The target was a STAS/SEC14 domain-containing protein from Pontibacter, with this sequence: MSDHNLKFKEIKQNKFLTMSFAKQQKLLWNEWRGSILSEQLRENIFFACEFILANDVECMLADYVKMHAPSLSDQVWIATHSAELLQHRKLVRVANLLAQDVFQQKAIETIHEKASTVPLPCETREFLSMQEAMEWLLKEK

Its site was a largely helical surface, addressed by a 115-residue nanobody that began as: QLQLVESGGGLVQAGGSMRLSCAASRNVDIGAWGWHRQAPGKQRELVAKIFYDEIDYADSVKGRFTISRDNTKNTVYLQMNSLKVEDTAVYYCAALSSKTLRFYWGQGTQVTVSS

On the target, Phe46, Phe47, Cys49, Phe51, Leu53, Ala54 and Leu85 formed a nonpolar patch around Glu50, with Lys9, Lys23 and Asn55 adding polar groups. Numbering is sequential along each chain and follows no antibody scheme. All structures and effects on binding were computed, not measured in a laboratory.

The first mutant changed lysine 49 to serine in CDR2, and leucine 101 to tyrosine and phenylalanine 103 to glycine in CDR3. All told, it was predicted to bind more weakly. Lys49 had hydrogen-bonded to the backbone of target Ala54, Leu101 had covered target Phe46, Cys49, Glu50 and Leu85, and Phe103 had rested on target Leu53. No reliable pose emerged to apportion blame, and the starting sequence remained the working design.

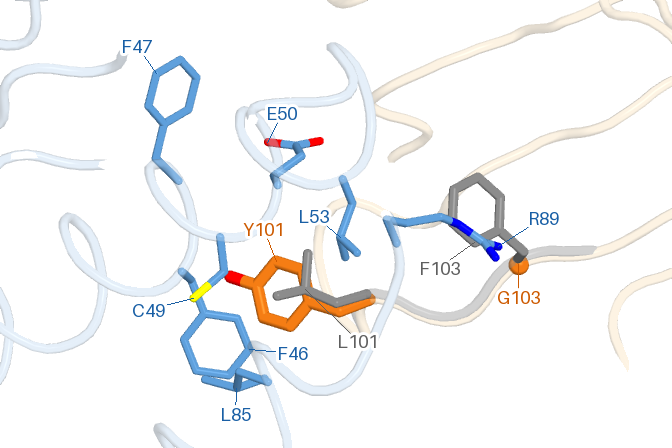
Leucine 101 to tyrosine and phenylalanine 103 to glycine, overlaid on the earlier pose, with old side chains gray, new ones orange and target residues, including Phe46 and Leu53, blue. Throughout, dashed lines are the polar contacts of just the one model drawn; the text counts only contacts that most of the models share.

With phenylalanine 103 to tryptophan alone, interaction was predicted to be favoured. Where phenylalanine had only touched target Leu53, tryptophan hydrogen-bonded to its backbone and lay against target Ala54. The indole NH, a donor that phenylalanine lacks, probably explained the gain, and the change was kept.

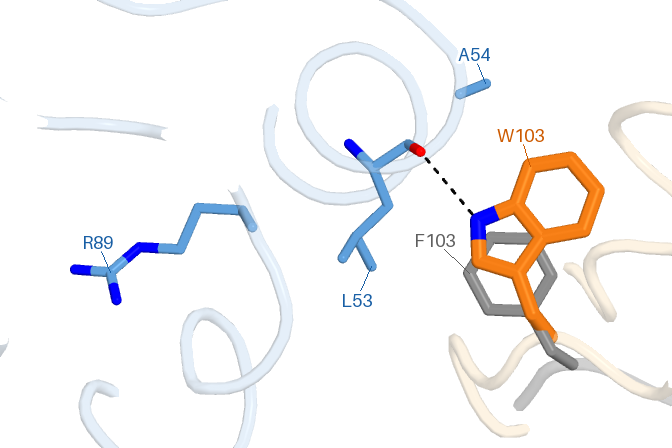
Phenylalanine 103 to tryptophan, beside target Leu53 and Ala54.

Changing aspartate 29 to lysine in CDR1 and isoleucine 55 to proline in CDR2 seemed to help in the model, and both were carried forward. Neither position touched the target steadily before or after, so the contacts did not explain the improvement.

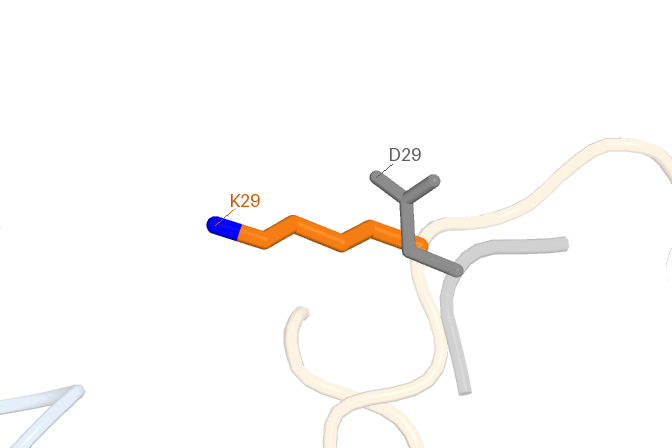
Aspartate 29 to lysine, with no target residue near enough to draw.

Reverting proline 55 to isoleucine and tryptophan 103 to phenylalanine left a binder expected to be far looser than the working design. Phe103 met target Leu53 and His88 but lacked the backbone bond and the Ala54 contact. That fitted the earlier benefit of tryptophan, although position 55, still without steady contact, may have contributed.

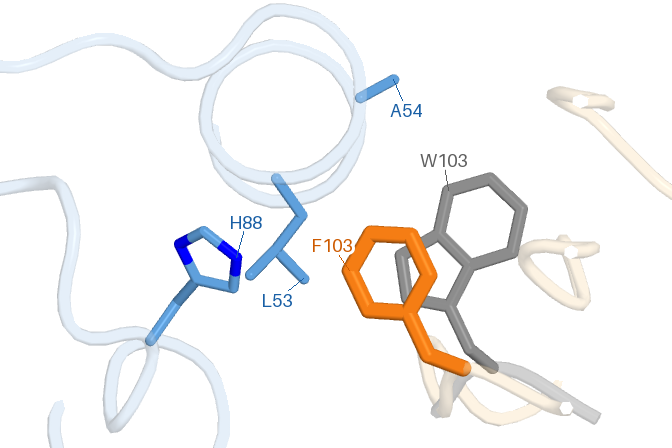
Tryptophan 103 to phenylalanine, beside target Leu53, Ala54 and His88.

Phenylalanine 51 to leucine and tyrosine 52 to phenylalanine in CDR2, with leucine 101 to threonine, brought a large loss of predicted affinity. The binder's Phe51 had lain against target Phe47, Glu50, Phe51 and Ala54, and Tyr52 had hydrogen-bonded to target Glu50. The mutant could not be placed reliably, perhaps because it gave up that hydroxyl along with nonpolar surface at 51 and 101.

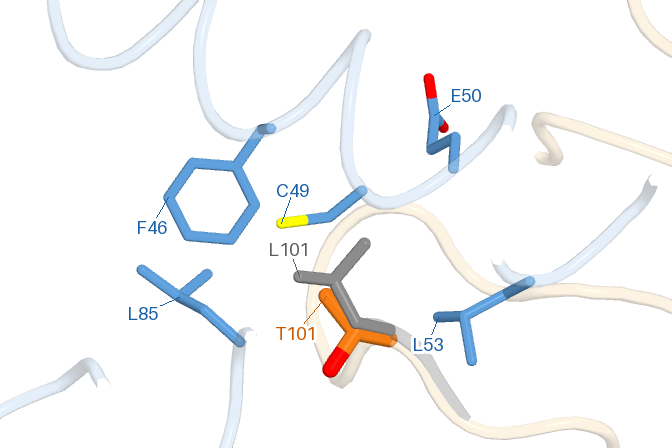
Leucine 101 to threonine, overlaid on the earlier pose near target Phe46 and Leu85.

Compared with the working design, lysine 49 to serine, tyrosine 52 to lysine and serine 98 to asparagine produced much looser modelled binding. All three original residues had made hydrogen bonds, Lys49 by now to target Asn55 and the others to target Glu50. Disturbing them together was a plausible cause, but no dependable pose showed it.

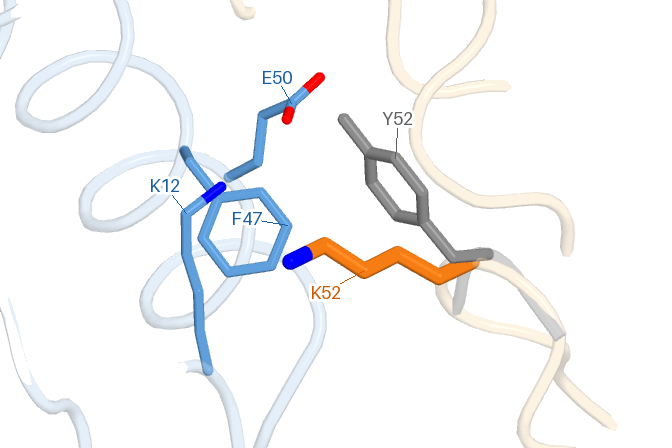
Tyrosine 52 to lysine, overlaid on the earlier pose near target Lys12, Phe47 and Glu50.

The serine 97 to alanine mutant was predicted to bind about as before, and was not adopted. This CDR3 position had no steady target contact in either form, suggesting that its hydroxyl was dispensable.

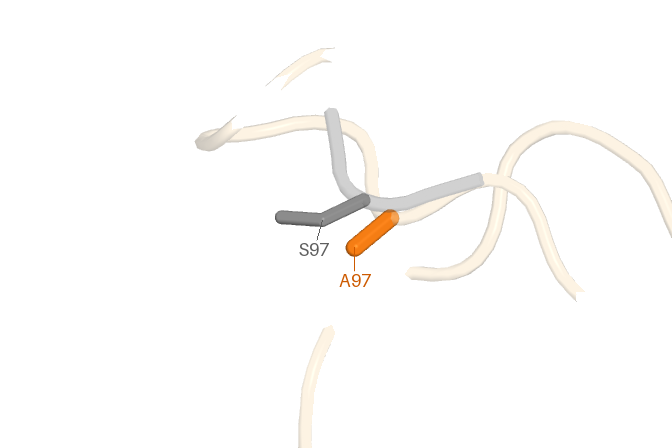
Serine 97 to alanine, with no target residue near enough to draw.

Under phenylalanine 51 to tryptophan, tyrosine 52 to isoleucine and leucine 101 to phenylalanine, computed binding was essentially unaffected. Ile52 kept only target Phe47, but Trp51 supplied a hydrogen bond to target Glu50 and reached Ile11, while Phe101 added target Cys49. Elsewhere, Lys49 traded its bond to target Asn55 for a salt bridge with target Asp56, and Leu96 and Trp103 lost contact with target Glu50 and Ala54, respectively. Gains and losses apparently cancelled, and the working design stood.

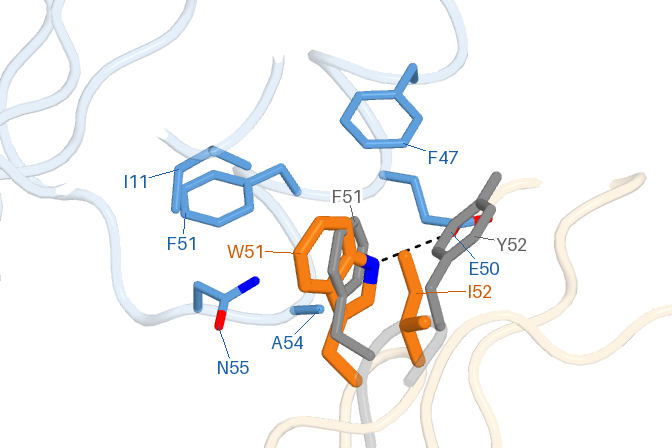
Phenylalanine 51 to tryptophan and tyrosine 52 to isoleucine, beside target Ile11, Phe47 and Glu50.

Serine 98 to asparagine with leucine 101 to tyrosine seemed to hurt predicted binding. Asn98 touched target Glu50 without serine's hydrogen bond, while Tyr101 kept leucine's partners. Either the missing bond or a bulky phenol on a mostly nonpolar patch could have been responsible.

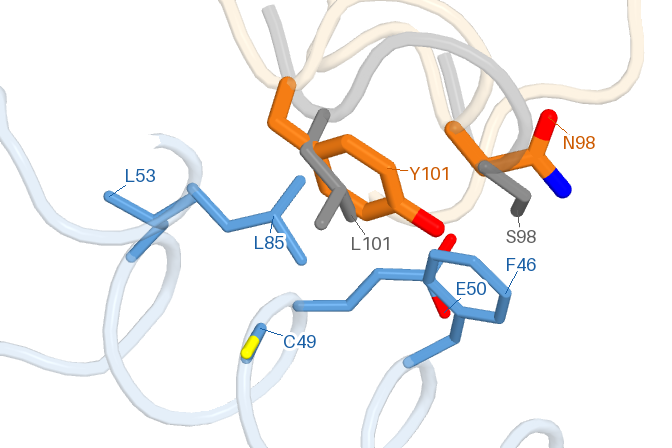
Serine 98 to asparagine and leucine 101 to tyrosine, beside target Phe46, Glu50 and Leu85.

Glycine 31 to alanine, serine 97 to alanine and leucine 101 to methionine gave a binder expected to be tighter than the working design. In CDR1, Ala31 settled against target Glu50, which glycine had only grazed. Flexible Met101 added target Cys49 to Phe46, Glu50, Leu53 and Leu85, while Ala97 made no steady contact. Closer packing was the likely benefit, and all three were kept.

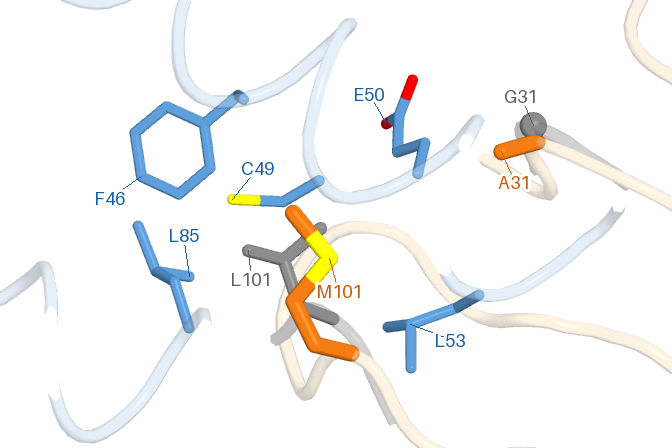
Glycine 31 to alanine and leucine 101 to methionine, beside target Cys49, Glu50 and Leu53.

Phenylalanine 51 to arginine caused a steep fall in predicted affinity. No trustworthy pose remained, presumably because a flexible, charged chain could not replace a ring seated among target Phe47, Phe51 and Ala54, even with Glu50 nearby.

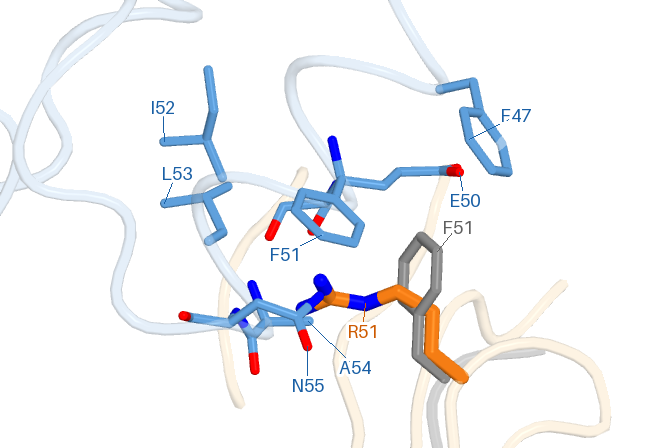
Phenylalanine 51 to arginine, overlaid on the earlier pose near target Phe47, Glu50 and Phe51.

Set against the working design, alanine 31 to asparagine with aspartate 56 to tyrosine produced far looser computed binding. Asn31 gained a hydrogen bond to target Glu50, but in CDR2 Tyr56 lost aspartate's salt bridge to target Lys23 and found no steady partner. Lys49 also lost its bond to target Asn55. These losses probably outweighed the new bond, though asparagine may itself have fitted poorly.

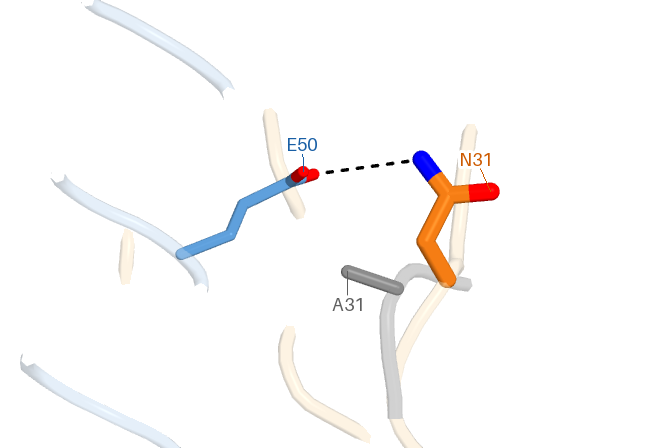
Alanine 31 to asparagine, beside target Glu50.

The tyrosine 52 to phenylalanine mutant was predicted to bind more weakly. The ring stayed on target Phe47 but lost both its packing and its hydrogen bond with Glu50. Since only the hydroxyl had been removed, its bond appeared to matter.

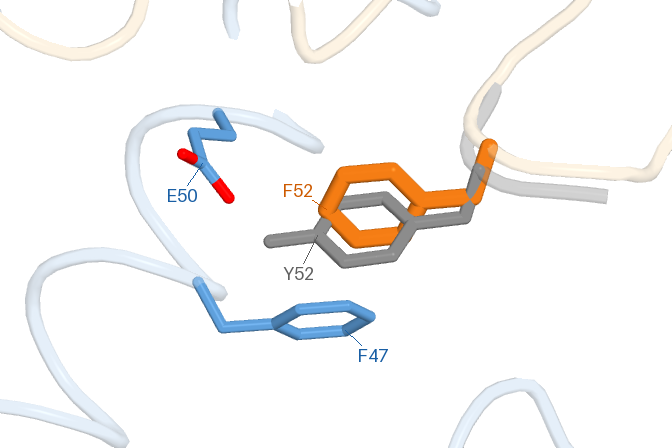
Tyrosine 52 to phenylalanine, beside target Phe47 and Glu50.

With phenylalanine 51 to leucine alone, the modelled interaction was strongly disfavoured, and no convincing pose was found. Nonpolar character was evidently not enough: the surface around target Phe47 and Phe51 seemed to need a broad, flat ring, consistent with the earlier tolerance of tryptophan.

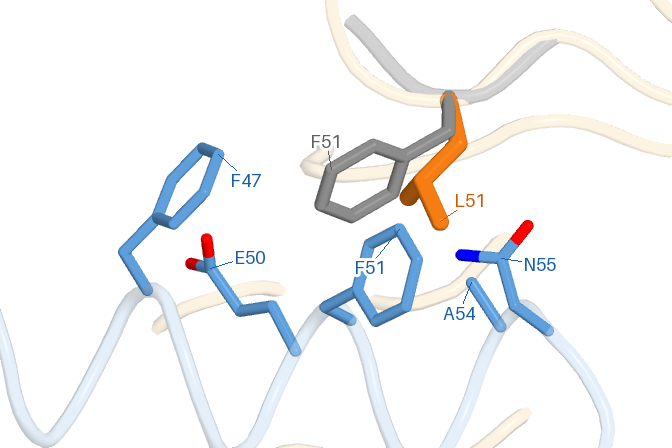
Phenylalanine 51 to leucine, overlaid on the earlier pose near target Phe47, Phe51 and Ala54.

Returning methionine 101 to leucine seemed to do little to predicted binding, and methionine stayed. Leucine kept target Phe46, Cys49, Glu50 and Leu53, losing only Leu85. As the change at 97 had also been neutral alone, Ala31 became the likeliest source of the earlier joint gain, though it was never tested singly.

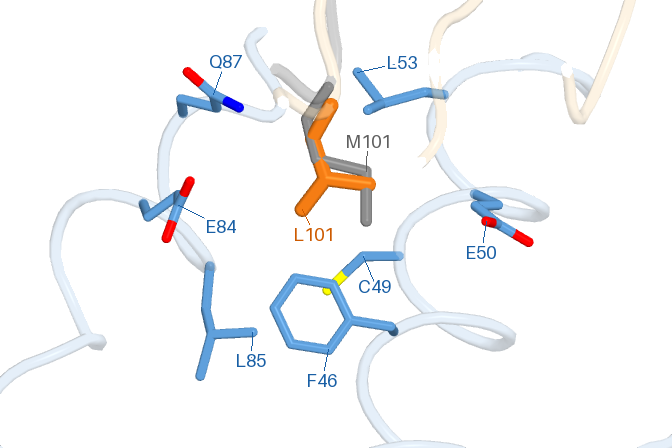
Methionine 101 to leucine, beside target Phe46, Cys49, Leu53 and Leu85.

Tyrosine 52 to histidine, leucine 96 to lysine and methionine 101 to tyrosine yielded a binder expected to be much looser than the working design. Leu96 in CDR3 had covered target Glu50, Leu53 and Ala54, where burying a charge could be costly. The other changes also disturbed contact residues, and without a reliable pose their effects could not be separated.

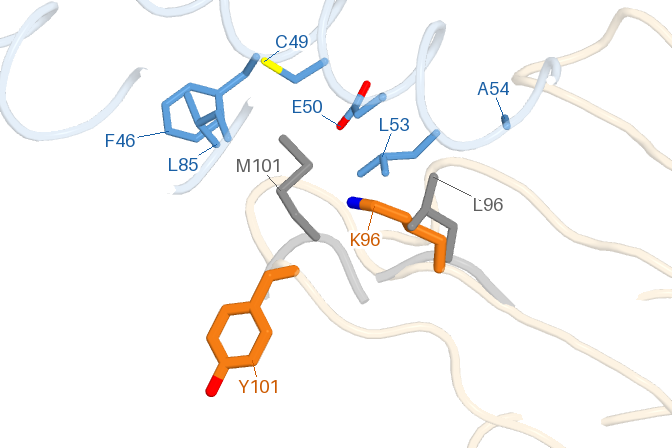
Leucine 96 to lysine and methionine 101 to tyrosine, overlaid on the earlier pose near target Phe46, Leu53 and Ala54.

Tyrosine 52 to leucine lowered predicted affinity. Like phenylalanine, leucine held target Phe47 but let go of Glu50. Isoleucine had done the same in a mutant that broke even, possibly because Trp51 had there replaced the hydrogen bond.

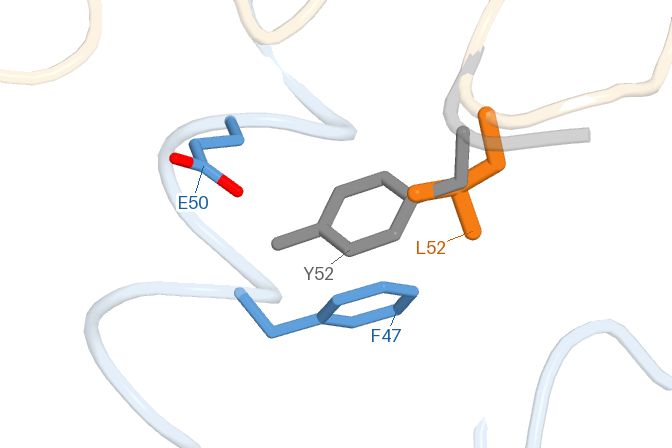
Tyrosine 52 to leucine, beside target Phe47 and Glu50.

The best design overall carried Lys29, Ala31, Pro55, Ala97, Met101 and Trp103: QLQLVESGGGLVQAGGSMRLSCAASRNVKIAAWGWHRQAPGKQRELVAKIFYDEPDYADSVKGRFTISRDNTKNTVYLQMNSLKVEDTAVYYCAALASKTMRWYWGQGTQVTVSS

It was predicted to bind far better than the starting nanobody, with moderate confidence in the modelled interface. In that model Lys29 formed a salt bridge with target Glu50, a contact not seen steadily when the lysine was introduced.

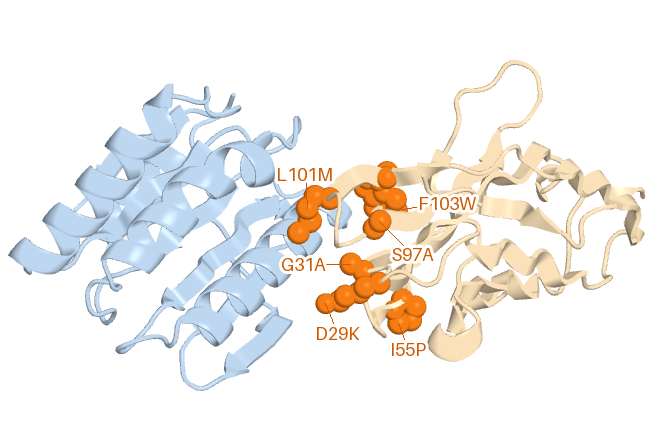
The final complex, with the target pale blue, the binder pale orange and side chains that differ from the start as orange spheres.

The predictions favoured a binder that covered the target's nonpolar patch while supplying partners for its Glu50. On the binder, that meant an aromatic ring at 51, leucine at 96, methionine or leucine at 101, and tryptophan at 103 to reach the backbone of target Leu53. The hydroxyls of Tyr52 and Ser98, a small Ala31 and perhaps Lys29 attended to the glutamate, while the binder's Asp56 and Lys49 engaged target Lys23 and Asn55. The changes most clearly to avoid were leucine or arginine at 51 and an uncompensated loss of the hydroxyl at 52. Charge at 96, polar side chains at 101 and removal of the acid at 56 were also disfavoured, though seen only alongside other changes.